# A nanobody against an Enterococcus acetyltransferase

The starting design is a nanobody that lays all three CDR loops against strands and adjoining loops of its target, the [ribosomal protein bS18]-alanine N-acetyltransferase of Enterococcus.

Target sequence: MNKLLNKEELPAKSEELLWQLAEASYQDGSPWTCEQFKQDLAAVDSHYLVLQPMEAFVSYRRVLDEAEIFNLAVLPEKKGQGLGKLLLQAVIQSCQSAGVERIFLEVRVRNFPAQALYLRMGFEIIGRRKNYYSHPQEDALIMEKKVRPASIK

Starting binder: EVQLLESGGGLVQPGGSLRLSCAASGFIFFYILLSWVRQAPGKGPEWVSGILLRSGRKYYADSVKGRFTISRDNSKNTLYLQMNSLRAEDTAVYYCARFGQYFGGLYLDYRGQGTLVTVSS

Backbone model:
Amino acid sequence: MNKLLNKEELPAKSEELLWQLAEASYQDGSPWTCEQFKQDLAAVDSHYLVLQPMEAFVSYRRVLDEAEIFNLAVLPEKKGQGLGKLLLQAVIQSCQSAGVERIFLEVRVRNFPAQALYLRMGFEIIGRRKNYYSHPQEDALIMEKKVRPASIK
Amino acid sequence: EVQLLESGGGLVQPGGSLRLSCAASGFIFFYILLSWVRQAPGKGPEWVSGILLRSGRKYYADSVKGRFTISRDNSKNTLYLQMNSLRAEDTAVYYCARFGQYFGGLYLDYRGQGTLVTVSS
């Protein structure tokens, strides 16, 4: 059974491994450079969930009642096994517990597998950013999931 | 590198208006909550207003409600503060600031160099 690690449990130089995983996972390569992963890992309020042995990860942040998922990457040979769903469920639960009401993400308009996953997980398309991505240039869809509060007390 | 660059400050008479701008650059991913913070001479910093990235939900300190309007243009990575009905007590250096959340508390992560607003007759 894969073990889920948070950011604080990652070994040194994990930015290189996360970058390599993102490079392999996204059809057009990692949306972030290795240095960008290093900077984000160093930020106090960034959150990472990583499936050992470095088979998949998700990165996100939350502030007040809003959260944003920045990366969701799965090794190509591990796709189709529900790992992306597992990570998203963990993020949604973490966000619910923290009082988040809305989770947002951006995805390439041609990334149909990711869109299908997000739709199944209750995300909805709410907008489109023209020429948001490069290499190649491509629009992004903006997607939103509304999250019920974990408890009312 | 991360930069927040404020502009639009100046000298204005009481009752006047100014619009402040903040250009954000070098940030890749972290503008979920952007805020204006001000610091009057000899006083501590005071949070003025904040806006969430996606919802656009706006928050204001009681001292500025009804007079100040925060907005952002995500396509230009720019934050604005429209200040109307200015008073002498609004005199301060105004900073654009990025806030994060840590153990349930909001914390100031980055701020710019600031822009001076002087309200004087």

Numbering runs sequentially along each chain, without an antibody scheme. The binder's CDR1 rests on target W32, R61, V63 and L64, CDR2 faces the target's acidic D65, E66, E68 and E106, and CDR3 covers target V44, D45, V63 and L64. All structures and binding effects here are inferred by computation, not observed. Each round mutates the incumbent, the best design so far.

## CDR1, CDR2 and the acidic patch

Problem 1. What follows from mutating R to L at position 54?

Solution. The mutation is predicted to destabilize the complex greatly. Binder R54 forms salt bridges with target E68 and E106 and lies against F104. The mutant has no reliable pose, but leucine cannot pair with those acids, a likely reason for the loss.

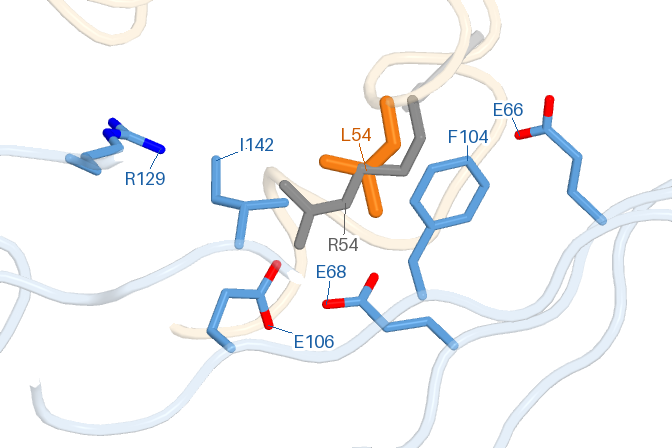
R to L at position 54, with the old side chain gray, the new one orange, and target residues including E68, F104 and E106 blue. Throughout, dashed lines are the polar contacts of just the one model drawn; the text goes by what most predictions agree on, which may be fewer bonds.

Problem 2. How does I to K at position 32 fare?

Solution. The predicted effect is negative. Binder I32 touches target R61 and V63. The mutant's placement is uncertain, though lysine plausibly brings an unwelcome positive charge beside that arginine.

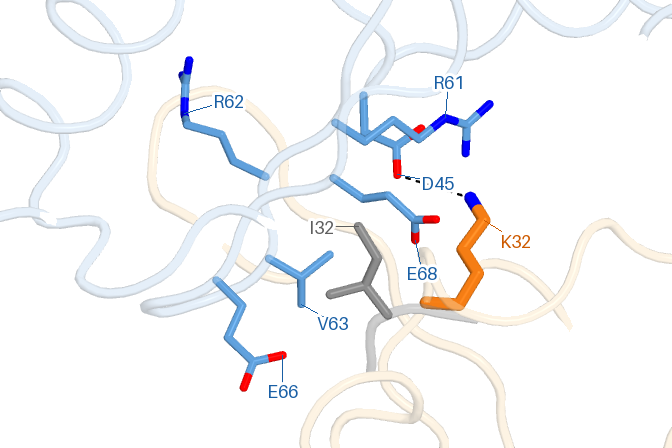
I to K at position 32, near target R61 and V63.

Problem 3. What does L to R at position 52 do?

Solution. Its predicted effect is strongly negative. Binder L52 rests against target E66, yet the arginine variant cannot be positioned with confidence. Despite its complementary charge, the longer side chain may not fit.

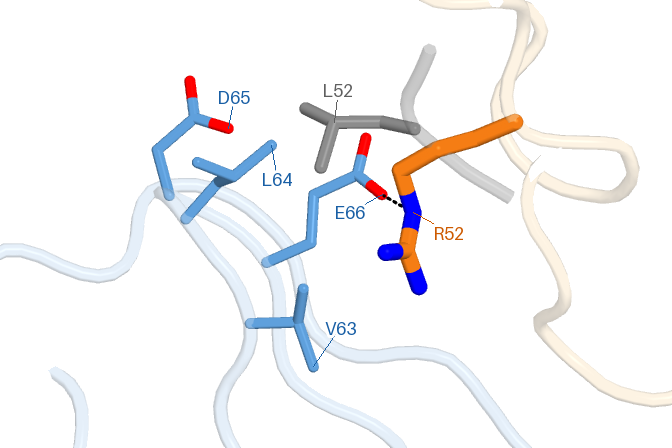
L to R at position 52, near target D65 and E66.

Problem 4. What happens with R to H at position 54, Y to L at position 59 and R to M at position 98?

Solution. Together they are predicted to destabilize the complex severely, and no dependable pose emerges. In the incumbent, binder Y59 contacts target L64 and binder R98 pairs with target D45. Histidine, short and mostly neutral, probably cannot replace the salt bridges of binder R54, but any of these mutations could contribute.

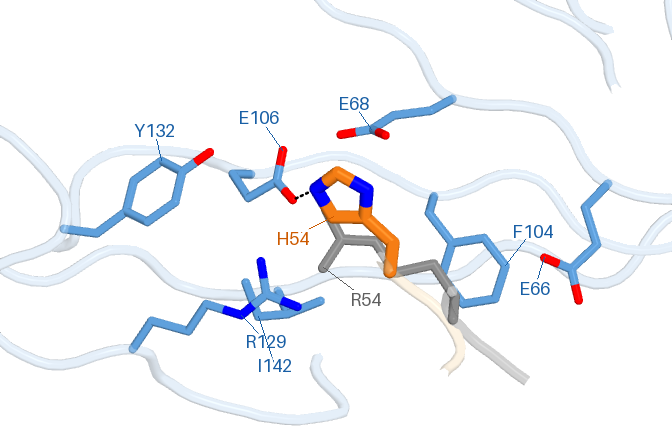
R to H at position 54, near target E68, F104 and E106.

Problem 5. What comes of F to S at position 29, I to L at position 32 and L to S at position 52?

Solution. The predicted effect is about neutral, so the incumbent stays. Binder residue 29 leaves target W32 and only grazes F70. Binder L32 keeps target R61 and V63 while adding A67 and E68, and binder S52 trades packing for a hydrogen bond with target E66. Elsewhere, binder R57 pairs with target E101 and binder Y59 hydrogen-bonds to target D65, while binder R98 loses its salt bridge. Gains and losses may cancel.

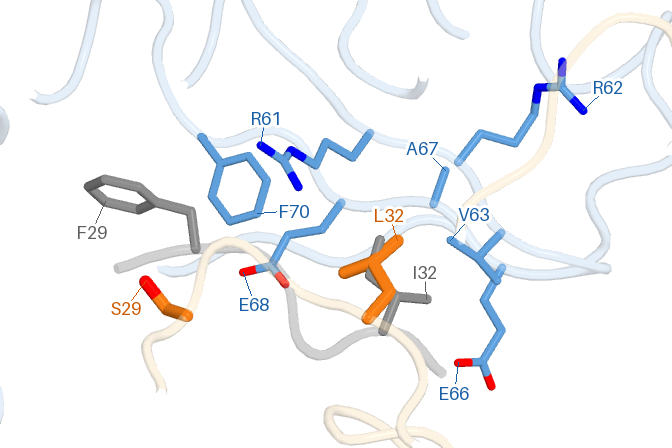
I to L at position 32 and F to S at position 29, near target R61, V63 and F70.

Problem 6. How do I to V at position 28, F to Y at position 30 and G to H at position 100 fare?

Solution. They are predicted to destabilize the complex. Binder F30 lies against target R61, while binder I28 and G100 make only glancing contact. Without a trustworthy mutant pose, the cause remains open.

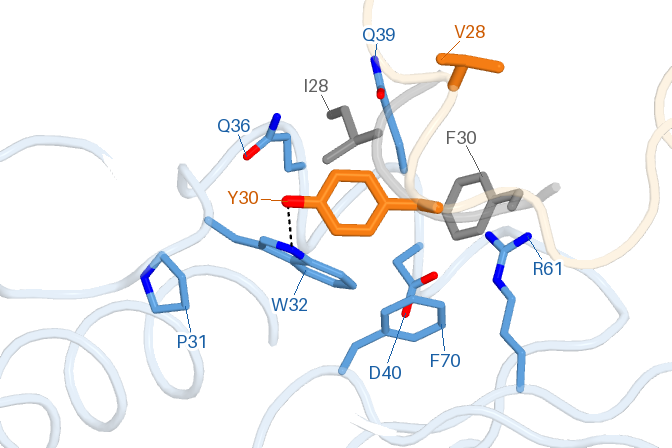
F to Y at position 30 and I to V at position 28, near target W32, Q36 and R61.

Problem 7. What about L to Y at position 33, L to N at position 52 and F to V at position 99?

Solution. The predicted effect is negative. Binder L33 sits on target V63 and L64, binder L52 meets target E66, and binder F99 brushes target V63. Tyrosine might crowd the nonpolar patch, but the new pose is unresolved and no mutation is isolated.

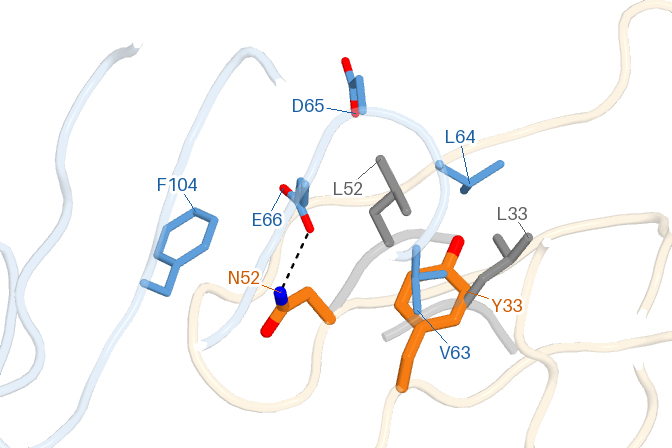
L to N at position 52 and L to Y at position 33, near target V63, L64 and E66.

## The CDR1 edge and its neighbors

Problem 8. What follows from I to F at position 28?

Solution. This mutation is predicted to stabilize the complex and is carried forward. Binder I28 only skims target W32 and Q36, whereas F28 settles against that glutamine. The larger ring probably reaches the target helix more readily. Binder R57 also approaches the like-charged target R102, without erasing the gain.

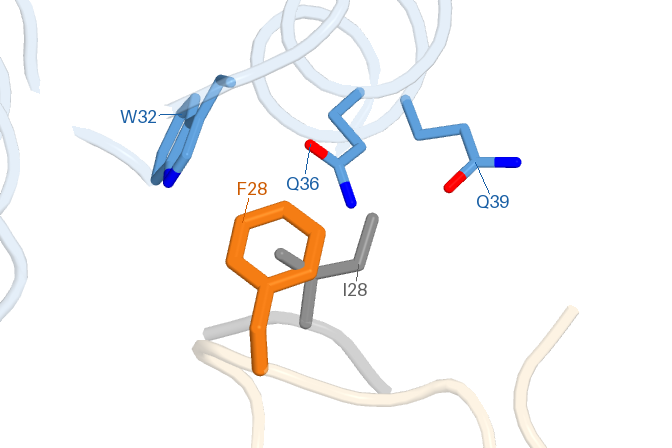
I to F at position 28, near target W32, Q36 and Q39.

Problem 9. What happens with F to H at position 30, I to L at position 32 and L to Y at position 53?

Solution. The predicted effect is positive, and all three join the incumbent. Binder residue 30 loses its contact with target R61. Binder L32 retains that arginine and exchanges target V63 for E68. Binder Y53 lightly touches target E66 and R129, where leucine grazed E66 and E68. These shifts do not clearly explain the gain.

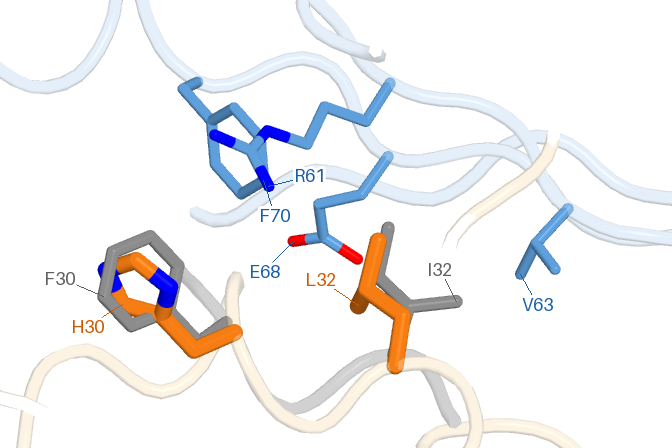
I to L at position 32 and F to H at position 30, near target R61, E68 and F70.

Problem 10. How do F to L at position 28, F to S at position 29 and L to S at position 52 fare?

Solution. They are predicted to destabilize the complex sharply. Binder residue 28 has no stable contact in either this incumbent or the mutant, while residue 29 gives up target W32, R61 and F70. Binder S52 hydrogen-bonds to target E66, but binder S55 loses its backbone bond there. Both serines are tolerated in round 5, so position 28 or the changed surroundings may matter.

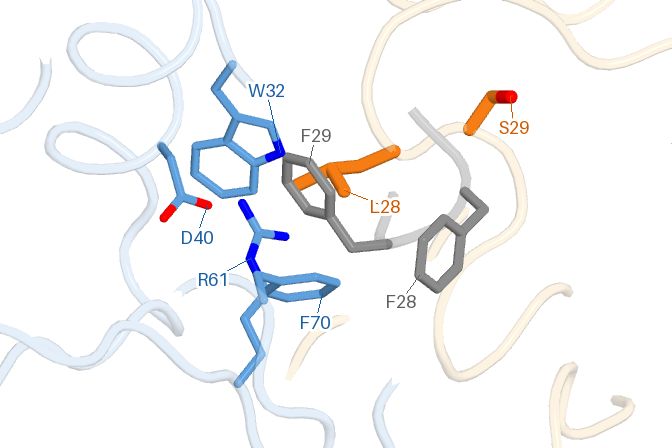
F to S at position 29 and F to L at position 28, with the old binder overlaid on the new pose near target W32, R61 and F70.

## The target loops around D45 and D65

Problem 11. What comes of Y to K at position 59, R to E at position 98 and Y to K at position 107?

Solution. The predicted effect is strongly negative. Binder K59 keeps target L64 and adds a salt bridge to D65, and binder R57 gains one to target E66. However, binder E98 cannot pair with target D45, and binder K107 loses the tyrosine's hold on target V44 and D45. Backbone-mediated hydrogen bonds at binder S55 and Q101 also vanish, suggesting a broad disturbance.

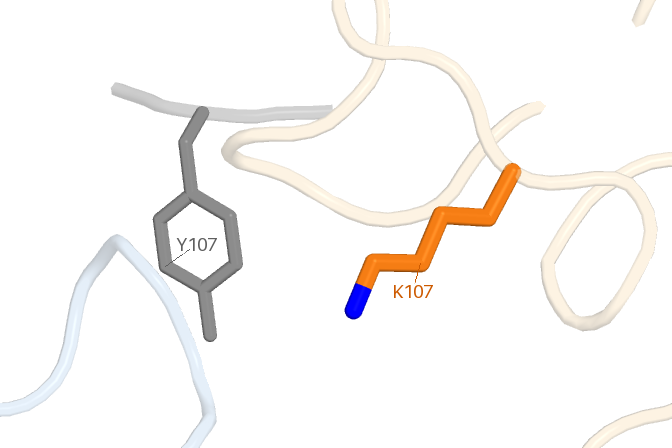
Y to K at position 107, with the old binder overlaid on the new pose and no target residue near enough to draw.

Problem 12. What about R to T at position 57, Y to F at position 59 and R to Q at position 98?

Solution. This set is predicted to destabilize the complex greatly. Binder residue 57 loses salt bridges to target D65 and E101, and residue 98 loses its bridge to target D45. Binder F59 still contacts target L64. Lost charge pairing is a plausible cause, despite a new bridge from binder D109 to target R61.

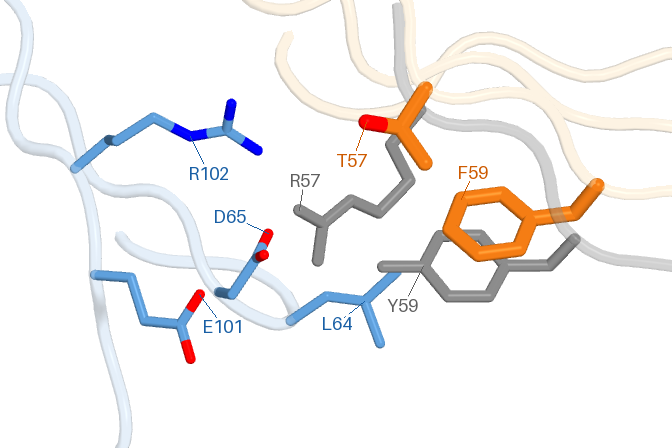
R to T at position 57 and Y to F at position 59, near target L64, D65 and E101.

Problem 13. What happens with R to K at position 57, F to G at position 103 and G to R at position 105?

Solution. The combination is predicted to stabilize the complex and becomes the incumbent. Binder K57 preserves the salt bridge to target D65 but drops E101. Binder positions 103 and 105 make no lasting contact before or after, so the contacts leave the gain unexplained.

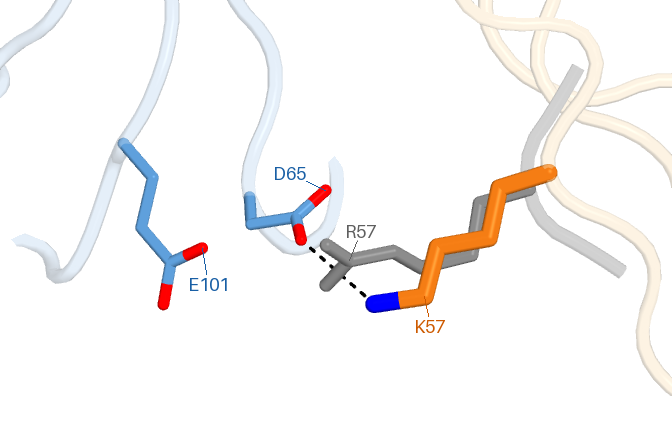
R to K at position 57, near target D65 and E101.

## Packing by CDR3 and CDR1

Problem 14. What does L to Q at position 106 do?

Solution. The predicted effect is large and negative. Binder L106 nestles against target L64, which glutamine scarcely reaches. Binder S55 also loses its backbone bond to target E66, and binder Y107 releases target D45. The leucine pairing may therefore steady the wider interface in a way a polar amide cannot.

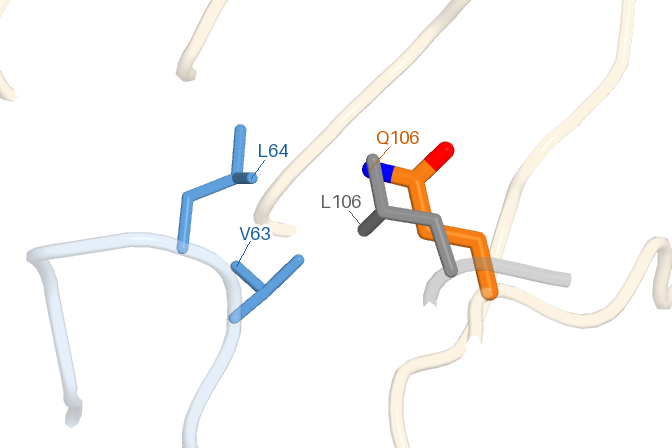
L to Q at position 106, near target V63 and L64.

Problem 15. How does F to S at position 29 fare alone?

Solution. Predicted stability is essentially unchanged, and the incumbent stays. Binder F29 touches target R61, while serine finds no regular partner. The ring appears dispensable here, which cautions against blaming its removal for round 10.

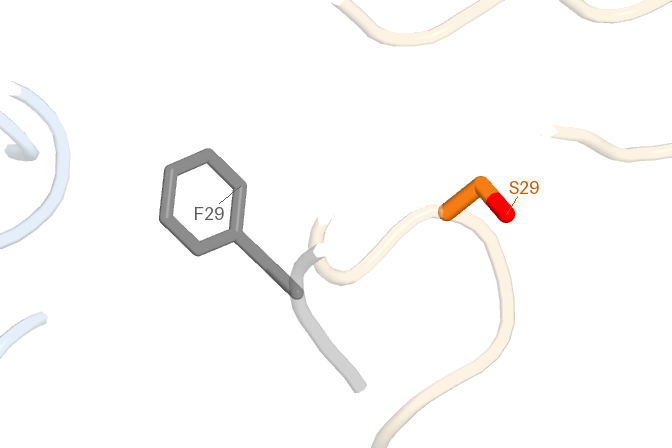
F to S at position 29, with the old binder overlaid on the new pose and no target residue within drawing range.

Problem 16. What follows from L to M at position 34, F to L at position 99 and Y to D at position 102?

Solution. They are predicted to destabilize the complex. Binder residue 34 lacks a consistent contact either way, residue 99 loses a faint touch on target V63, and residue 102 still meets target V44. The new aspartate might be repelled by target D45, but the contacts do not establish this.

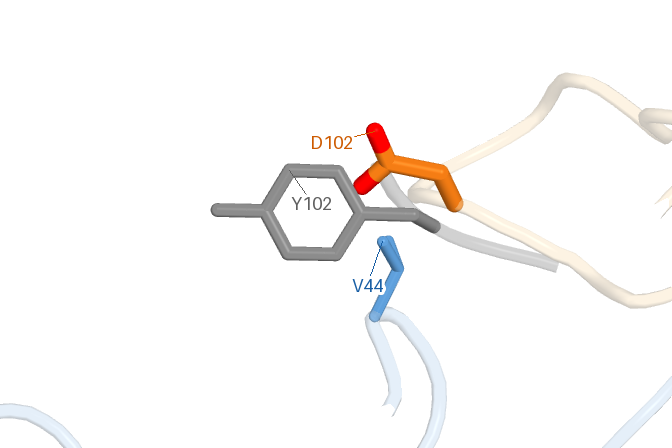
Y to D at position 102, beside target V44.

## The whole interface

The best design comes from round 13 and also carries the mutations of rounds 8 and 9. Its complex is predicted to be far more stable than the starting one, with moderate confidence in the interface.

Final binder: EVQLLESGGGLVQPGGSLRLSCAASGFFFHYLLLSWVRQAPGKGPEWVSGILYRSGKKYYADSVKGRFTISRDNSKNTLYLQMNSLRAEDTAVYYCARFGQYGGRLYLDYRGQGTLVTVSS

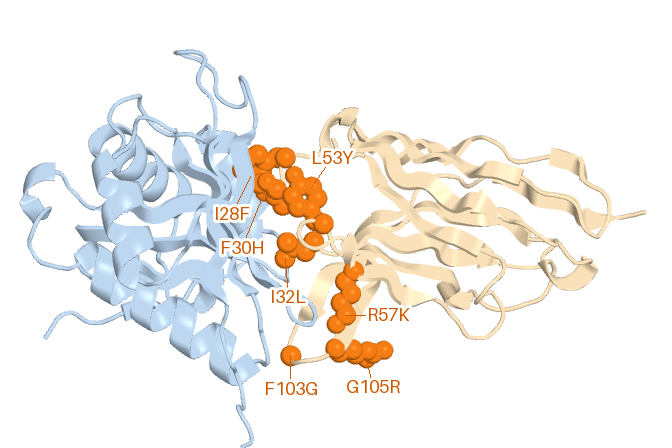
The final complex, with the target pale blue, the binder pale orange and the mutated side chains as orange spheres.

At the acidic patch, the predictions favor positive side chains: binder R54 against target E68 and E106 and, less certainly, lysine or arginine at 57 against target D65. Binder L52 and S55 supply packing and hydrogen bonding to target E66.

Around target V63 and L64, they favor nonpolar packing, most clearly from binder L106, with L32, L33 and Y59 alongside. Binder R98 and Y107 appear worth keeping at target D45, though that evidence comes from combined mutations. Near target Q36, phenylalanine is preferred over isoleucine at binder position 28, while position 29 tolerates serine.

The predictions argue against removing the charge at binder position 54, making 106 polar, or placing lysine at 32 or arginine at 52. Even on this acidic surface, a positive charge seems useful only where its side chain fits.